The surface that this nanobody covered on its target, a CsbD family protein from a Betaproteobacteria bacterium, combined a helical face, an adjoining loop and the C-terminal tail. It offered hydrophobic side chains bordered by basic ones.

Target sequence: MDWTLIEKNWAEYQLNAKARWTRLSREDLEAIGGKRDRLIARVREVYSLDEPQAREQVDAWQGALRKISPFK

Starting nanobody: QVQLQESGGGLVQPGGSLRLSCAASGLVSSIGLFGWFRQAPGKEREFVAMIDRDGSFRDYADSVKGRFTISRDNGKNTVYLQMDSLKPEDTAVYYCAAFGELGESGDDEEDYISWGQGTQVTVSS

Here is the predicted structure of the unmutated complex.
């Protein structure tokens, strides 16, 4: 699943992201808008991670989406 | 490991109401989000409603908004779907789902979604 498709379908994928990072608020998910860099930045802030740690989580989540997304 | 048990399905006339229940057991502390999904014969499974563990995050499919209400019991791991103003197109098997919080340990190999067995809802005159 590439980030172009994630962004285009963010209305669907934001719920999957909420399930992965349950501390993200509705406002967080709306502001992220399906953009990789924004998701990384917010995960860093909310979970107190450094950038490589947050990127690793986001990339792992992206890689698993086809396998674990019930919303499609 | 989380186990989910749905109940409350049945046959109802158009305009009627049903209340579905989903009881979770097992590693329930790992659940961050609950959802209801449905699948009608010959169709793909579709999202119906979701609620997070404290009830502050709720969302619904457009097709059920205003008619269905998701809720949960405080202090218990039971989620409900109140279905009002039912229509024949709501006929489907309804599944409860639980989404485990992957946290910092996010393991791609673990299935973080648990599914119930499904409960049949039939809306027919």
């Amino acid at each position: 699943m590439d980030w172009t498709l994630i962004e285009k379908n963010w209305a669907e994928y934001q719920l999957n992201a909420k399930a992965r990072w349950t501390r993200l608020s509705r406002e967080d998910l709306e502001a992220i808008g399906g953009k990789r860099d924004r998701l990384i930045a917010r995960v860093r802030e909310v979970y107190s991670l450094d950038e490589p740690q947050a990127r690793e989580q986001v990339d792992a989540w992206q890689g698993a989406l086809r396998k674990i997304s019930p919303f499609k | 490991q989380v186990q989910l048990q749905e109940s409350g399905g049945g046959l109802v006339q158009p305009g009627g109401s049903l209340r579905l229940s989903c009881a979770a057991s097992g590693l329930v502390s790992s659940i961050g989000l609950f959802g209801w999904f449905r699948q009608a014969p010959g169709k793909e499974r579709e999202f119906v409603a979701m609620i997070d563990r404290d009830g502050s995050f709720r969302d619904y499919a457009d097709s059920v908004k205003g008619r269905f209400t998701i809720s949960r019991d405080n202090g218990k791991n039971t989620v409900y779907l109140q279905m009002d103003s039912l229509k024949p197109e709501d006929t489907a098997v309804y599944y409860c789902a639980a989404f485990g919080e992957l946290g910092e340990s996010g393991d791609d190999e673990e299935d973080y979604i648990s599914w119930g067995q499904g409960t049949q809802v039939t809306v027919s005159s």

All structures and binding effects described here came from computational prediction, with nothing measured at the bench. Numbering is sequential along each chain and follows no antibody scheme.

At the start, the binder's framework residues Phe37, Phe47 and Trp115 gathered around target Pro70 and Phe71. In CDR2, Met50 and Phe57 covered target Leu15, while Asp52 paired with target Lys18. Each mutant was built on the best design so far, the incumbent, and compared with it.

## F99M and L102Y

In CDR3, Phe99 lay against target Ala19, Pro70 and Phe71, and Leu102 against target Arg20. Predicted affinity fell when both were replaced, and the mutant could not be placed reliably. Methionine may have filled the ring's space poorly, but the tyrosine could equally have been responsible.

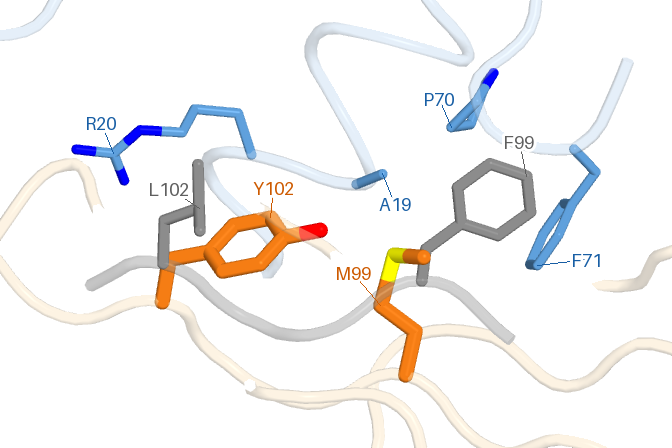
F99M and L102Y, with old side chains gray and new ones orange, beside target Ala19, Arg20, Pro70 and Phe71 in blue. The close-ups each come from a single predicted structure, whose polar contacts are dashed; some don't hold up in repeat predictions, and the text doesn't count them.

## D108S

Asp108 of CDR3 had no lasting contact with the target. Serine left predicted affinity essentially unchanged, so the starting design remained the incumbent. The new side chain found no partner either, suggesting that this charge mattered little.

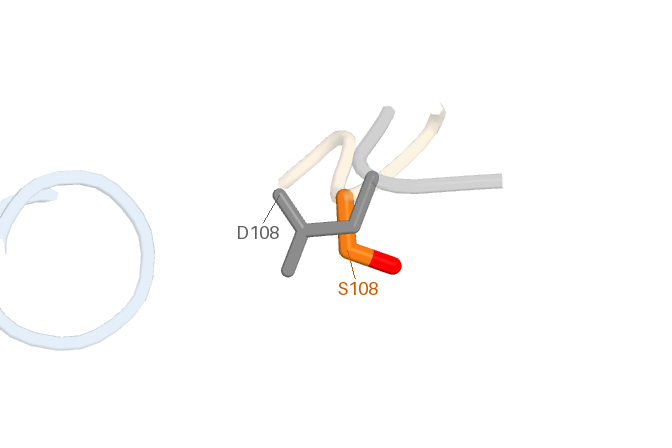
D108S, with no target residue near enough to draw.

## G32Y, R53D, G106T and Y112F

Gly32 in CDR1 grazed target Thr22, while Arg53 in CDR2 had no consistent partner. In CDR3, Gly106 brushed target Arg20, and Tyr112 brushed Asn16 and Ala19. Together the replacements were expected to reduce affinity and were dropped. No dependable complex emerged to show why, although losing two glycines may have restricted the loops.

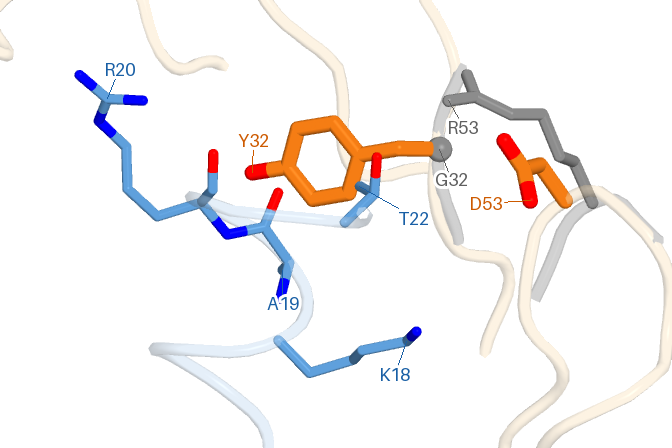
G32Y and R53D near target Lys18, Ala19, Arg20 and Thr22.

## E109P

Glu109 in CDR3 made no persistent target contact. With proline, predicted affinity rose, and this mutant became the incumbent. Pro109 rested on target Ile68, so the gain plausibly came from hydrophobic contact, perhaps helped by a stiffer loop.

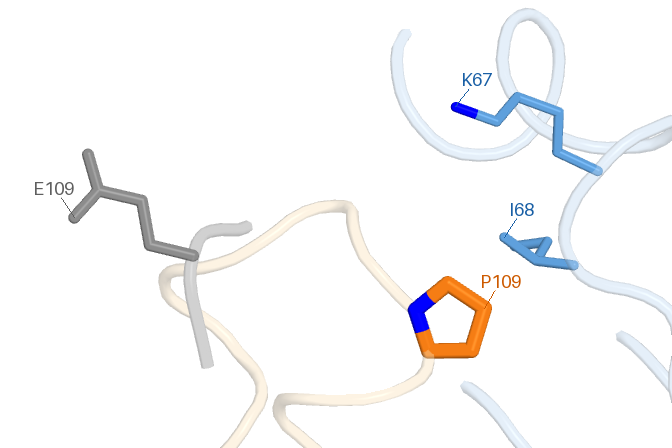
E109P beside target Lys67 and Ile68.

## E101D

Glu101 in CDR3 hydrogen-bonded to target Thr22. Shortening it by one methylene was expected to enhance affinity, and the replacement was kept. Asp101 preserved that bond and also lay against target Arg23, forming a salt bridge. The shorter side chain apparently positioned the same charge better.

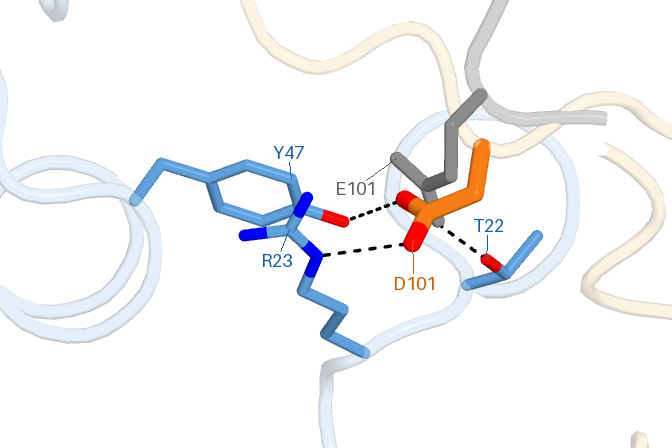
E101D with target Thr22, Arg23 and Tyr47.

## F34Y, G100R, L102V and D108S

In the incumbent, neither Phe34 in CDR1 nor Leu102 and Asp108 in CDR3 held a steady contact, and Gly100 only skimmed target Thr22. Predicted affinity rose, and all four replacements were carried forward. Of the new residues, only Val102 touched the target, lightly, at Arg20. Binder Gly106 gained a backbone hydrogen bond to that arginine, while Asp101 lost its bond to Thr22. The loop may have settled differently, but no single replacement could be credited.

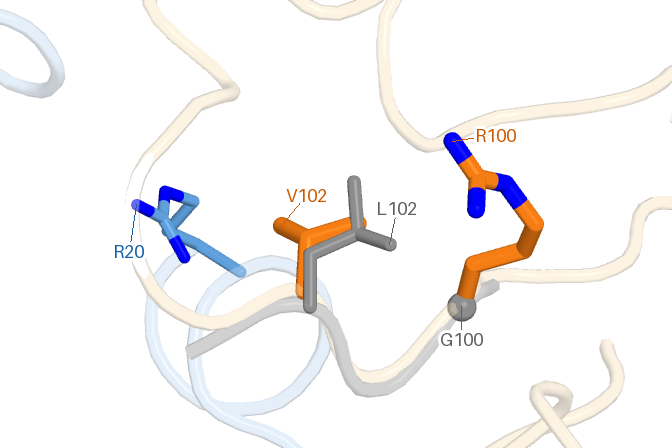
L102V and G100R near target Arg20.

## Y112D

By now, binder Tyr112 leaned on target Arg20. Aspartate made predicted affinity fall sharply, and the incumbent stayed. Asp112 found no stable partner and the binder shifted. Its Asp101 traded the Arg23 salt bridge for hydrogen bonds to Thr22 and the Arg23 backbone, and Gly106 lost its bond to Arg20. The ring probably braced CDR3 in a way that a small acid could not.

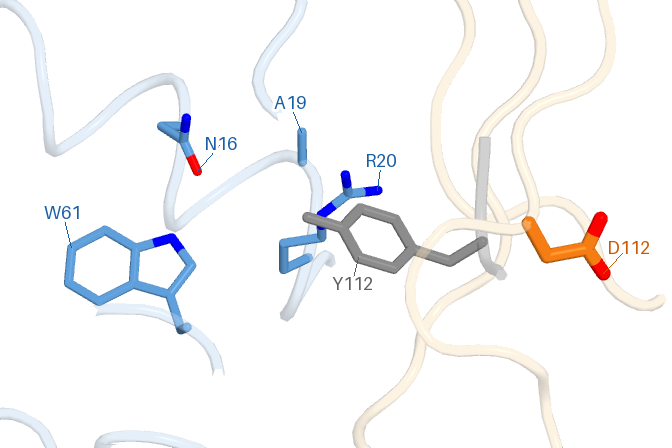
Y112D among target Asn16, Ala19, Arg20 and Trp61.

## D101W

Binder Asp101 lay against target Arg23, paired with its charge and hydrogen-bonded to target Tyr47. Tryptophan was expected to reduce affinity greatly and was rejected. The mutant had no convincing placement, which could reflect lost charge, added bulk or both.

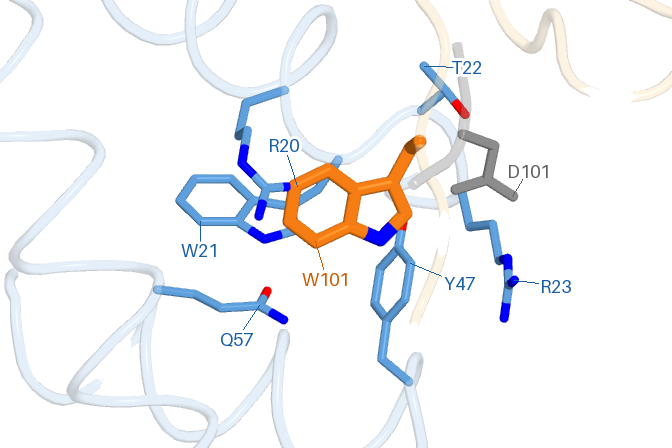
D101W with target Arg20, Trp21, Thr22, Arg23, Tyr47 and Gln57.

## D101S

The same aspartate, partner to target Arg23 and Tyr47, was next replaced by serine. Predicted affinity fell steeply, so Asp101 stayed. Again no reliable complex formed. Since small and large neutral residues both fared badly while glutamate had been tolerated, the carboxylate seemed to be what mattered.

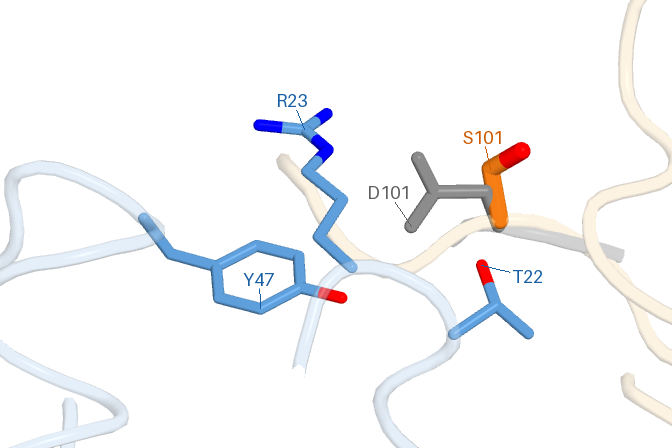
D101S beside target Thr22, Arg23 and Tyr47.

## G32K and E104Y

Binder Gly32 made glancing contact with target Thr22, as did Glu104 of CDR3 with target Gln57. The pair brought a large fall in predicted affinity and was discarded. Without a trustworthy placement, the contacts offered no explanation, though a more positive binder might have suited this basic surface poorly.

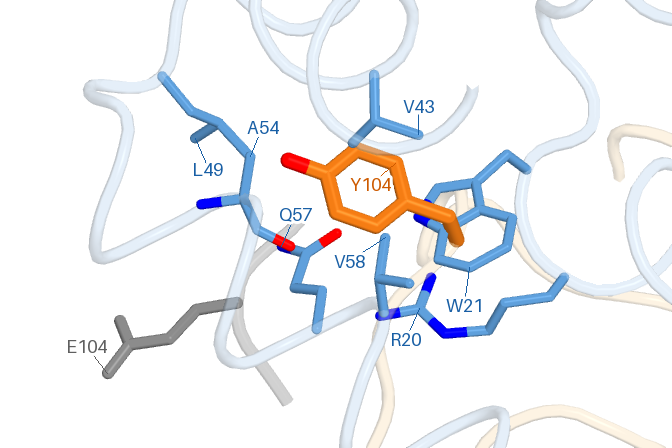
E104Y with target residues including Arg20, Trp21, Leu49 and Gln57.

## E104D and E110L

These CDR3 glutamates only just reached the target, Glu104 at Gln57 and Glu110 at Ile68. Replacing them was expected to enhance affinity, giving a new incumbent. Asp104 formed a salt bridge with target Arg23, and Leu110 settled against Ile68. Binder Ser105 gained a backbone hydrogen bond to Gln57, although Gly106 lost its bond to Arg20 and Phe99 left target Phe71. Both new side chains matched their partners chemically, so either could have driven the gain.

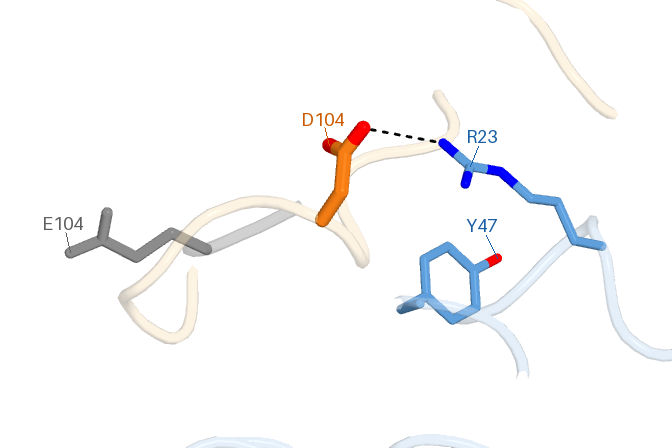
E104D beside target Arg23 and Tyr47.

## G106A and S108F

Binder Gly106 grazed target Gln53, and Ser108 sat against target Gln57. Predicted affinity fell far below the incumbent's, and neither replacement was kept. Ala106 brushed Gln57, while Phe108 reached target Arg20, Trp61 and Ala64. Binder Phe99 regained Phe71, but Leu33 lost target Thr22. The added contacts did not explain the fall; strain from the ring or the lost glycine was one possibility.

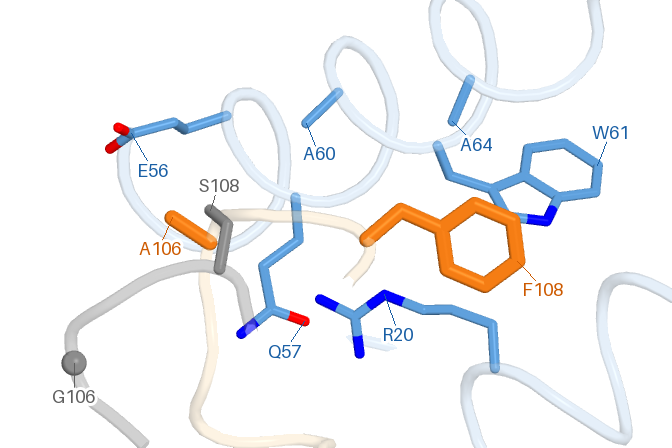
S108F and G106A with target Arg20, Glu56, Gln57, Ala60, Trp61 and Ala64.

## D104L and Y112D

Binder Asp104 paired with target Arg23, and Tyr112 now spanned target Ala19, Arg20 and Ile68. This mutant was expected to reduce affinity and was set aside. Neither new residue held a contact, and binder Gly103 and Ser105 lost their backbone hydrogen bonds to Gln57. Extra packing on target Lys18 and Phe71 apparently did not compensate.

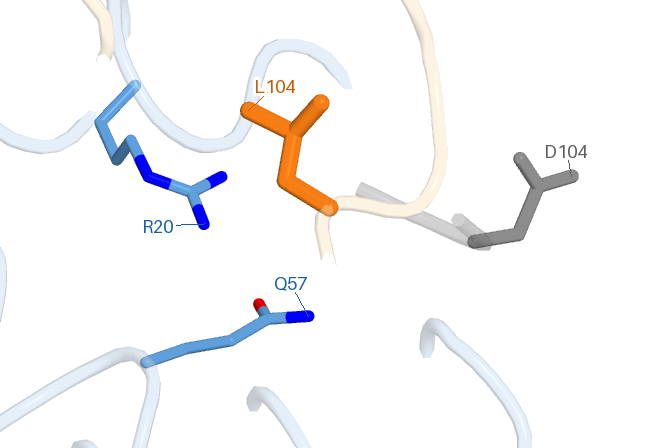
D104L near target Arg20 and Gln57.

## Y112W

Here the tyrosine resting on target Ala19, Arg20 and Ile68 became a larger aromatic. Predicted affinity fell heavily, and tyrosine was retained. Trp112 kept only Arg20, while the binder lost the Asp104 salt bridge and the Ser105 hydrogen bond. Taken with the aspartate result, this suggested that the site favored a ring of particular size and shape.

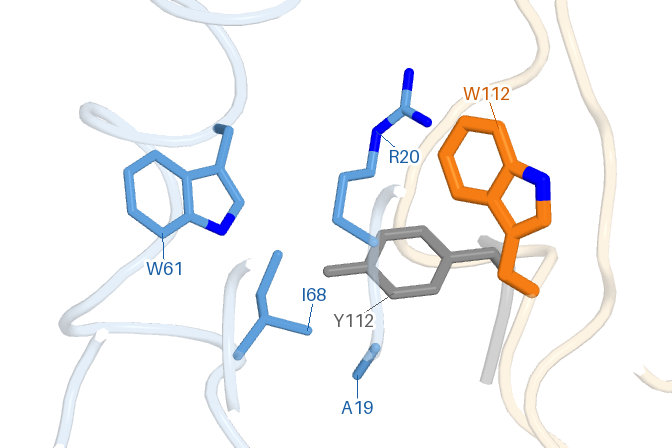
Y112W among target Ala19, Arg20, Trp61 and Ile68.

## F57D

Phe57 of CDR2 nestled among target Leu15, Lys18, Arg26 and Leu29. Aspartate was expected to reduce affinity severely, so the incumbent stood. The mutant could not be positioned with confidence. Despite the nearby positive charges, this site probably acted as a hydrophobic patch, built from the leucines and the aliphatic stems of lysine and arginine.

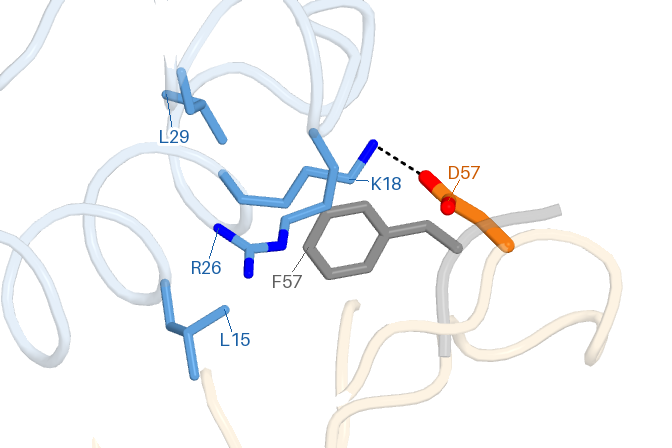
F57D with target Leu15, Lys18, Arg26 and Leu29.

## F99W, D104A, S105H and L110R

Binder Phe99 touched target Ala19 and Pro70, Asp104 paired with Arg23, Ser105 bonded to Gln57, and Leu110 covered Ile68. With all four replaced, predicted affinity fell, and the set was dropped. Trp99 contacted Ala19 and Phe71, Ala104 merely skimmed target Tyr47, Leu49 and Gln57, and His105 and Arg110 held nothing. Binder Asp52 gained packing on Lys18, but Ile113 and Trp115 came off Pro70. The cost was probably shared among several losses.

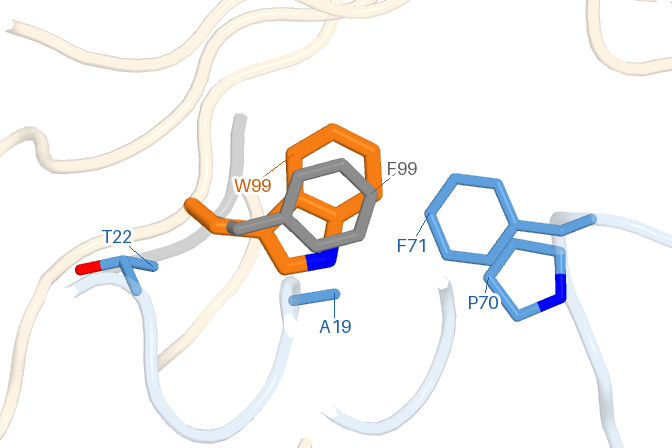
F99W beside target Ala19, Thr22, Pro70 and Phe71.

## The final design and what the target favored

The best design overall was the incumbent established by E104D and E110L, which also carried F34Y, G100R, E101D, L102V, D108S and E109P. Its predicted affinity was far above that of the start, and its interface was modelled with confidence.

Final nanobody: QVQLQESGGGLVQPGGSLRLSCAASGLVSSIGLYGWFRQAPGKEREFVAMIDRDGSFRDYADSVKGRFTISRDNGKNTVYLQMDSLKPEDTAVYYCAAFRDVGDSGDSPLDYISWGQGTQVTVSS

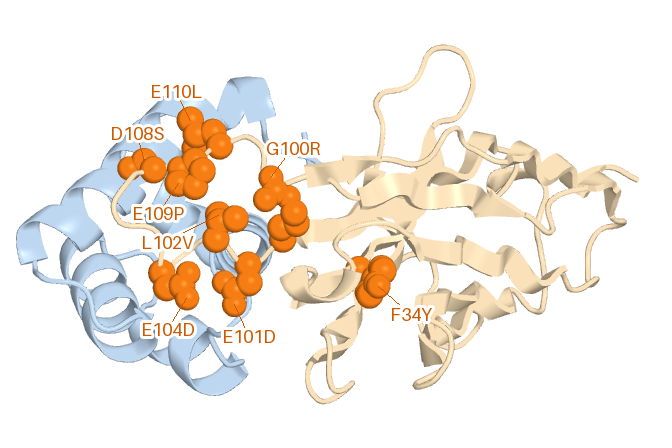
The final complex, with the target pale blue, the binder pale orange and side chains that differ from the start as orange spheres.

The predictions favored a hydrophobic base, with binder Phe57 on the patch around target Leu15 and the unchanged framework aromatics around Pro70 and Phe71. In CDR3 they favored short acids facing target Arg23, clearly at position 101 and more tentatively at 104. They also preferred tyrosine at 112, proline at 109 and probably leucine at 110, which ended up on target Ile68, within a loop able to make backbone hydrogen bonds to Gln57. They disfavored neutral residues at 101, aspartate in place of the rings at 57 or 112, and extra bulk at 112 or at 106 and 108 together, even where that bulk added contacts.